Designing a minibinder against a DUF3427 domain-containing protein

The target is a DUF3427 domain-containing protein from the Burkholderia cepacia complex.

Target sequence: MTYRFFIGDSYSRRDVARLVGLSDLPAGGHWLTGYLQHEGSYFIFCGVGAPGRTGHDYDNYFDGDDLVWSGKTGSHRHQPMIASMTGAGAEVHVFWRKKDRDDFSYAGLGRAVYVSDDVPVRVRWRFPKNQ

Starting binder sequence: MPESDEEMLRRLGRLAKVNGREMVREAKERGSPEVRQVFVEHFFIQGQVSERKARRARRRGDLEAAEEFRAAAALFRSLLEALLQ

Computed backbone of the complex, before any changes:
Amino acid sequence: MTYRFFIGDSYSRRDVARLVGLSDLPAGGHWLTGYLQHEGSYFIFCGVGAPGRTGHDYDNYFDGDDLVWSGKTGSHRHQPMIASMTGAGAEVHVFWRKKDRDDFSYAGLGRAVYVSDDVPVRVRWRFPKNQ
Amino acid sequence: MPESDEEMLRRLGRLAKVNGREMVREAKERGSPEVRQVFVEHFFIQGQVSERKARRARRRGDLEAAEEFRAAAALFRSLLEALLQ
Repeated sequence: MTYRFFIGDSYSRRDVARLVGLSDLPAGGHWLTGYLQHEGSYFIFCGVGAPGRTGHDYDNYFDGDDLVWSGKTGSHRHQPMIASMTGAGAEVHVFWRKKDRDDFSYAGLGRAVYVSDDVPVRVRWRFPKNQ
Repeated sequence: MPESDEEMLRRLGRLAKVNGREMVREAKERGSPEVRQVFVEHFFIQGQVSERKARRARRRGDLEAAEEFRAAAALFRSLLEALLQ
């Protein structure tokens, strides 16, 4: 089953949950995290800022059209979820925002073109041209 | 060659951004029930998004933005109604 989000449009976590067939956003669990798997598809919800920010915040930013993104604290490329979502053929829906209180913008389906050996893992997500 | 549902969703998604009424006409005339349902859900959700943005803009005192978002919400509701007729 293909979920349909439109590139450049805004969605809250609740909007996405409803669009994938849930009655509402769950009070806890995976839908409140930065990335998750649902029915064989993966979803990323991340904040993005300027390149080069450090510390305990993840330094997610766009480098041209690519999203440079970190997994959670302690994440690494061999964790089952990271390995699956960065693998060939994975369906990865990417939502991003600049401000913590905003809805997310939909970037499209991402394909991992680089996965680091770092902890937390760094991934470069490329968005194939969609029409 | 017949346009697949996936191709139509991409094309109509782009059309909706520049001409929602034409998009609705094409969806009703040529779209499968599955394609039409995608846009029913889309217009409903984007209407709600626009309403939230309008309320936030009003709370911060940005009345020009609030009116723009309210007008967008009304447009999405109108497109949803047209699609459901």

Every structure and every effect on binding described here is computed, not measured.

1. What does Val49Leu do in the binder's helix 3, where the valine rests against the target's Ser10? Predicted affinity decreases sharply, so the starting sequence remains the working design, the one on which the next substitution is made. The variant cannot be placed reliably on the target, leaving no new contacts to examine. Leucine is just one carbon larger than valine, which suggests that this spot has little room to spare.

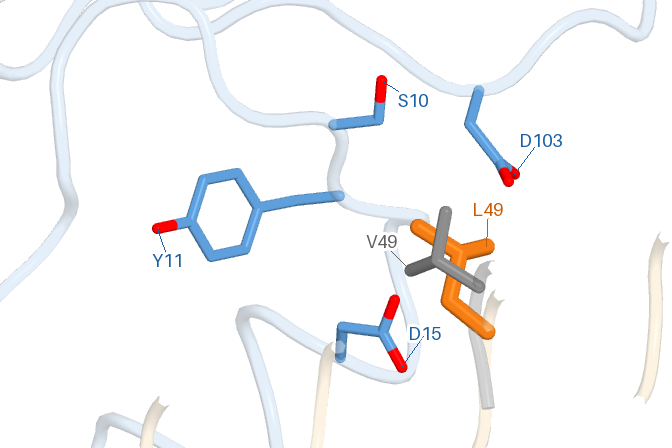
Val49Leu, with the old side chain in gray, the new one in orange and the target's Ser10, Tyr11, Asp15 and Asp103 in blue. Each close-up shows one of several predicted models, with close polar atoms joined by dashes; a bond that most other predictions lack is treated as absent in the text.

2. How does the binder respond to Val38Pro, which replaces a helix 3 valine lying against the target's Arg4 and Phe6? There is a large decrease in predicted affinity, and Val38 stays. No dependable model of the complex emerges. Proline lacks the backbone amide hydrogen that a helix uses for hydrogen bonding, so it may distort helix 3 just where it meets the target.

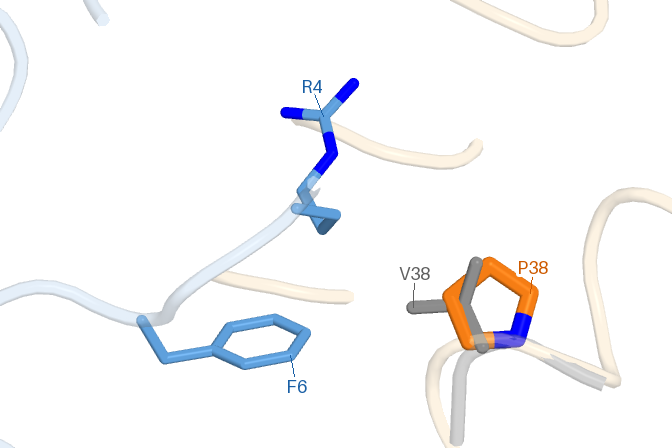
Val38Pro beside the target's Arg4 and Phe6.

3. What happens with Val49Ala, at the helix 3 valine that touches the target's Ser10? Predicted affinity increases greatly, and this variant becomes the working design. The alanine only grazes the target's Ser10 and Asp103, so added contact at this position is an unlikely explanation. Taken with round 1, the result suggests that a smaller side chain relieves crowding and lets the surrounding helix sit more comfortably on the target.

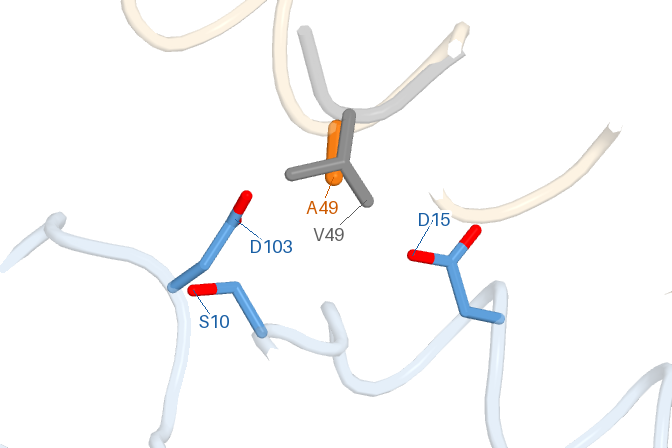
Val49Ala with the target's Ser10, Asp15 and Asp103.

4. Does Leu9Ile make a difference in helix 1, where the binder's leucine leans on the target's Arg4? Predicted affinity is essentially unchanged, and the working design keeps Leu9. Isoleucine holds on to the target's Arg4 and also reaches its Phe6. The two side chains are hydrophobic isomers and appear to serve about equally well, despite the added contact.

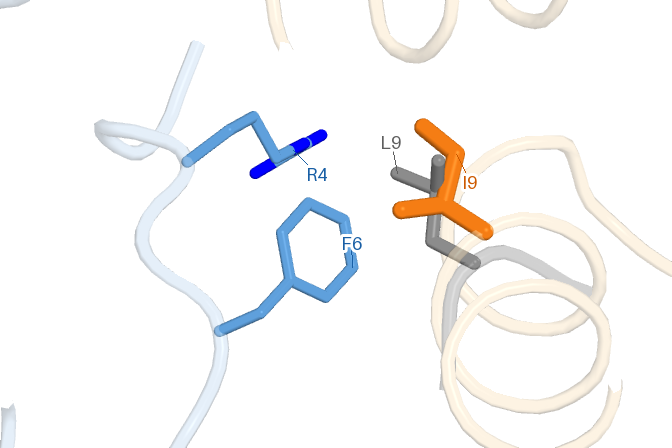
Leu9Ile next to the target's Arg4 and Phe6.

5. What comes of pairing Gln46Met with Leu80Met? The binder's Gln46, in helix 3, lies against the target's Asp9 and hydrogen bonds to the backbone of its Ser10, while Leu80, in helix 4, has no lasting contact with the target. Predicted affinity decreases steeply, and neither substitution is kept. Met46 touches the target's Asp9 and Tyr11 but loses the hydrogen bond, and Met80 stays off the interface. The missing glutamine amide is a plausible cause, although an effect of Met80 on the binder's fold cannot be excluded.

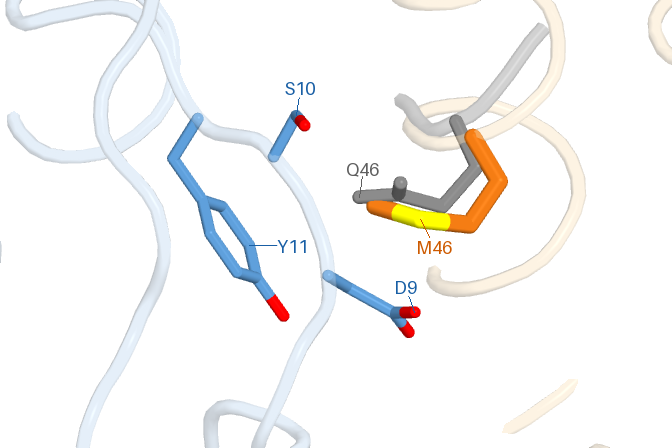
Gln46Met with the target's Asp9, Ser10 and Tyr11.

6. What about Pro33Ala with Phe44Asp, at two helix 3 positions that make no consistent contact with the target? Predicted affinity increases, and both substitutions enter the working design. Ala33 remains out of contact, whereas Asp44 forms a salt bridge with the target's Arg18. Trading an unengaged aromatic ring for a complementary charge is a likely reason for the gain. Alanine could also steady the helix, however, and this round does not separate the two effects.

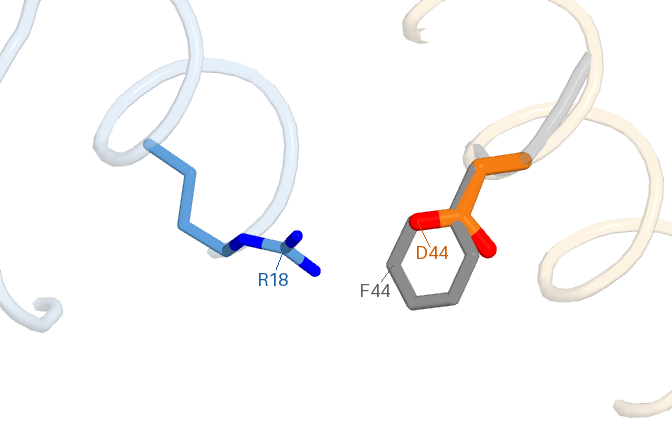
Phe44Asp and the target's Arg18.

7. How does Leu9Ile fare in this updated working design, where the binder's Leu9 still meets the target's Arg4? Predicted affinity holds about level, so leucine is retained. As in round 4, isoleucine contacts both Arg4 and Phe6 of the target. The intervening changes in helix 3 do not seem to alter what this helix 1 position accepts.

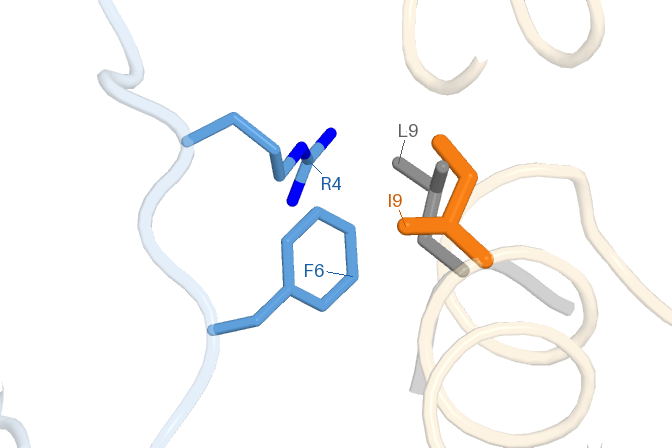
Leu9Ile, shown with the target's Arg4 and Phe6.

8. What is the effect of Arg60Ala, at a helix 3 arginine with no regular partner on the target? It leaves predicted affinity much as it was and is not carried forward. Alanine does not engage the target either, so the long, positively charged side chain probably contributes little to the modelled interface.

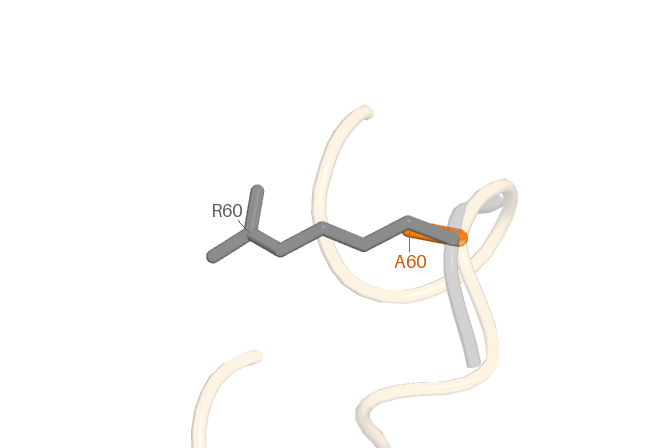
Arg60Ala on the binder, with no target residue near enough to be drawn.

9. What if Leu9Ile comes together with Glu51Gln? The binder's Leu9 sits against the target's Arg4, while Glu51, in helix 3, has no persistent target contact. No appreciable change in predicted affinity follows, and the working design stands. Here Ile9 touches the target's Phe6 in place of Arg4, Gln51 finds no partner, and the binder's Arg10 loses its contact with the target's Gln131. These shifts around helix 1 appear either to matter little or to offset one another.

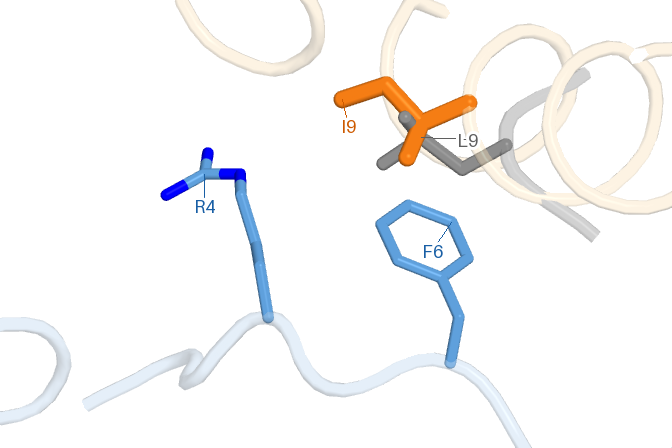
Leu9Ile near the target's Arg4 and Phe6.

10. How do Leu15Arg and Lys17Arg act together in helix 1? The binder's Leu15 does not engage the target, but Lys17 hydrogen bonds to the backbone of the target's Ile7 and forms a salt bridge with its Asp9. The pair decreases predicted affinity and is dropped. Arg17 preserves these interactions and also touches the target's Gly8, while Arg15 stays clear of the interface, so the contacts do not explain the loss. The broader arginine head may fit less well at position 17, or a charge at position 15 may disturb the binder's own packing.

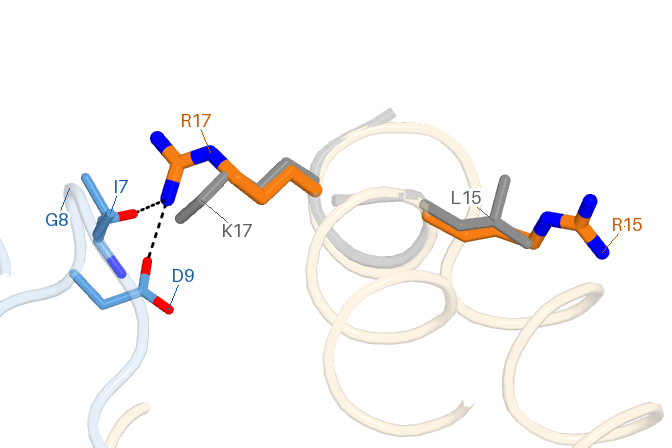
Lys17Arg and Leu15Arg with the target's Ile7, Gly8 and Asp9.

11. What does Lys17Arg do alongside Val38Phe? In the working design, Lys17 bonds to the target's Ile7 backbone and Asp9, and Val38 nestles against the target's Arg4 and Phe6. Predicted affinity decreases, so lysine and valine both stay. The new residues keep the same partners, but the binder's His42 loses its hydrogen bond and packing with the target's Asp9. The binder's Arg10 also leaves the target's Gln131 and comes near its like-charged Arg4, while the binder's Arg52 gains packing against the target's Asp103. The bulky phenylalanine may nudge the interface out of register, though Lys17Arg, shared with round 10, could also be responsible.

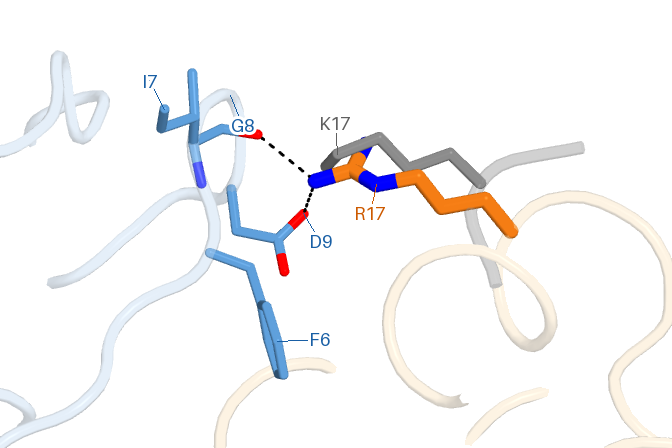
Lys17Arg beside the target's Phe6, Ile7, Gly8 and Asp9.

12. What follows from Leu9Glu with Gln48Tyr, given that the binder's Leu9 rests on the target's Arg4 and its Gln48, in helix 3, only brushes the target's Arg18? The decrease in predicted affinity is large, and both are set aside. The variant has no trustworthy bound arrangement from which to read contacts. Glutamate might be expected to pair with the target's Arg4, but it gives up hydrophobic surface that may matter more. A bulky tyrosine at the edge of the interface could equally be at fault.

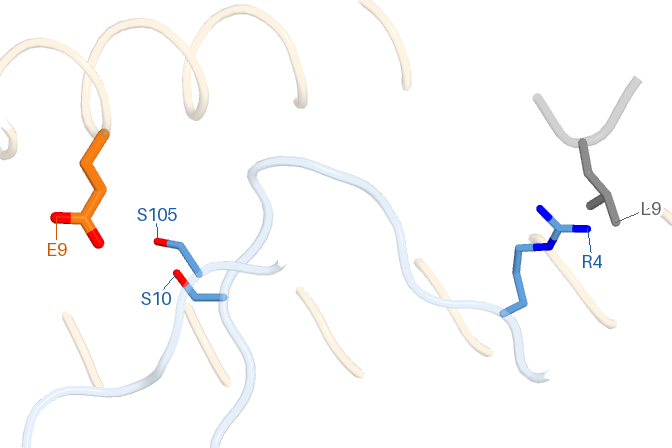
Leu9Glu, with the variant overlaid on the earlier design's pose, near the target's Arg4, Ser10 and Ser105.

13. Does Ala71Glu matter, at a helix 4 position that makes no sustained contact with the target? Predicted affinity stays about the same, and Ala71 remains in the working design. The glutamate picks up no target partner, which probably explains why the added negative charge has so little effect.

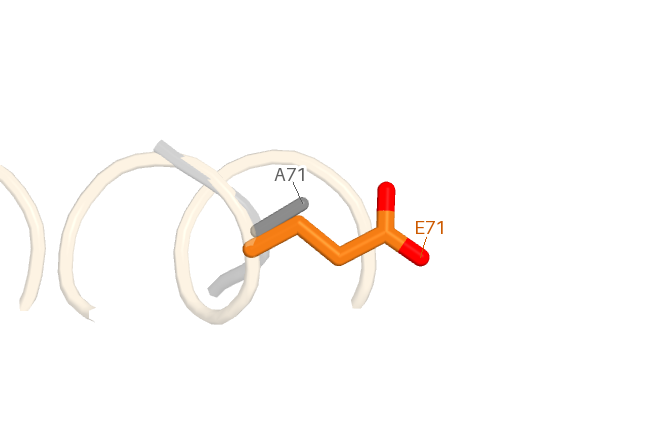
Ala71Glu on the binder, with no target residue close enough to show.

14. What is the result of Lys28Met with Asp44Glu? The binder's Lys28, in helix 2, lies outside the interface, and Asp44 forms the salt bridge with the target's Arg18. Together they decrease predicted affinity, and neither is adopted. Glu44 still pairs with the target's Arg18 and Met28 remains unengaged, but the binder's Arg10 no longer touches the target's Gln131. That contact also disappears in round 9 at no evident cost, so it is a weak explanation. The longer glutamate may make a less favorable salt bridge, or Lys28Met may affect the binder itself.

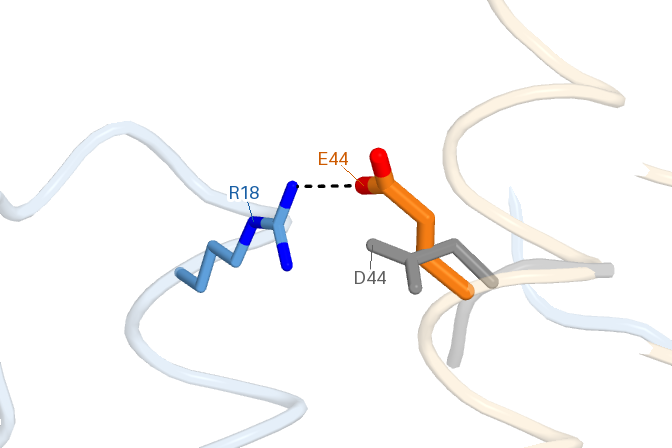
Asp44Glu and the target's Arg18.

15. What happens when Glu68Arg reverses the charge of a helix 4 residue that has no stable contact with the target? Predicted affinity hardly moves, and the working design keeps Glu68. The arginine likewise stays out of the interface. As in round 13, charge on this stretch of helix 4 seems to have little bearing on the modelled complex.

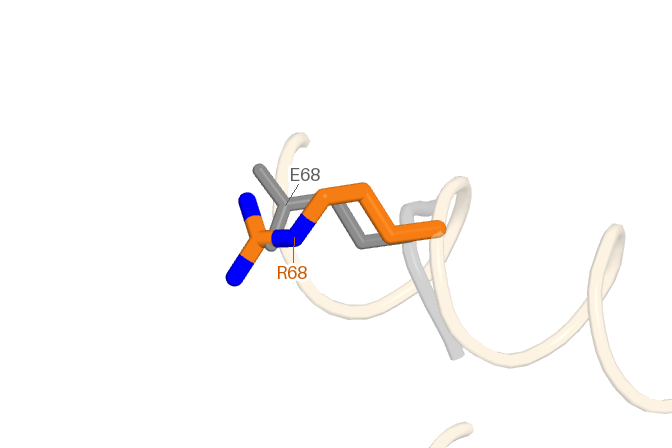
Glu68Arg on the binder, with no target residue within drawing range.

16. How does the binder take Leu9Asp with Gln46Ser? Its Leu9 lies against the target's Arg4, and its Gln46 touches the target's Asp9 while hydrogen bonding to the target's Ser10 backbone. Predicted affinity decreases by a wide margin, and both substitutions are discarded. The binder's placement is too uncertain to assign new contacts. Serine may be too short to reach the target's backbone, and aspartate removes hydrophobic packing from helix 1. These readings agree with rounds 5 and 12, but neither substitution is tested alone.

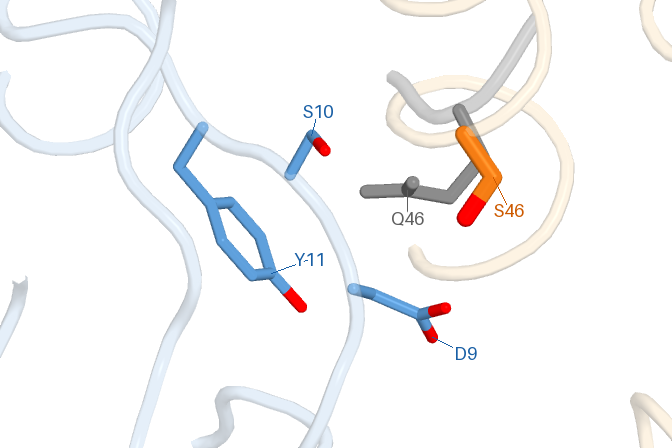
Gln46Ser, with the variant overlaid on the earlier design's pose, beside the target's Asp9, Ser10 and Tyr11.

The best design overall is the working design from round 6, which carries Pro33Ala, Phe44Asp and Val49Ala. Its predicted affinity is far higher than that of the starting binder, and its interface is modelled with confidence.

Final binder sequence: MPESDEEMLRRLGRLAKVNGREMVREAKERGSAEVRQVFVEHFDIQGQASERKARRARRRGDLEAAEEFRAAAALFRSLLEALLQ

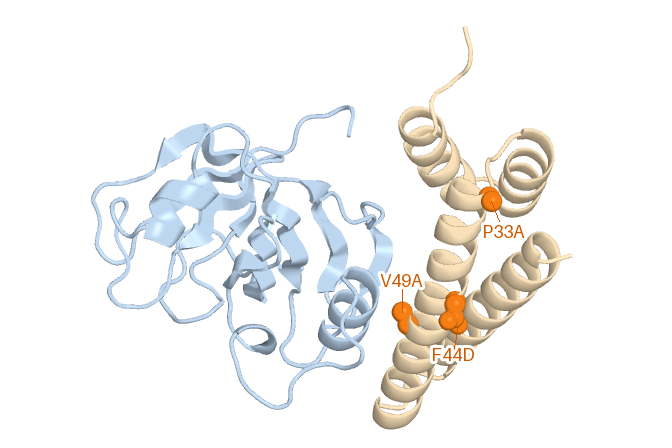
The whole final complex, with the target in pale blue, the binder in pale orange and the side chains changed by Pro33Ala, Phe44Asp and Val49Ala as orange spheres.

What, then, does this target want from a binder? The predictions favor an interface carried by helix 3, with hydrophobic side chains along one stretch. The binder's Val38 and Phe39 cover the target's Phe6, and Ile45 lies against the target's Tyr11, Asp15, Arg18 and Leu19, the last of which also meets the binder's Glu41. Polar side chains supply the rest: the binder's His42 hydrogen bonds to the target's Asp9, and Gln46 and Lys53 to the target's Ser10. Charges are complementary, with the binder's Asp44 facing the target's Arg18, Arg52 pairing with the target's Asp15 and Asp103, and Arg56 with the target's Asp102. Helix 1 adds Glu6 and Leu9 at the target's Arg4, and Lys17 at the target's Ile7 and Asp9.

The clearest predicted preference is for a small side chain, alanine, at binder position 49, while position 9 accepts leucine or isoleucine. On the less certain evidence of paired substitutions, the predictions also favor aspartate at 44, glutamine at 46 and lysine at 17. The changes tried away from the interface at 60, 68 and 71 make little difference. The predictions argue against leucine at 49 and proline at 38 and, more tentatively, against an acidic residue at 9 or an aromatic ring at 38 or 48.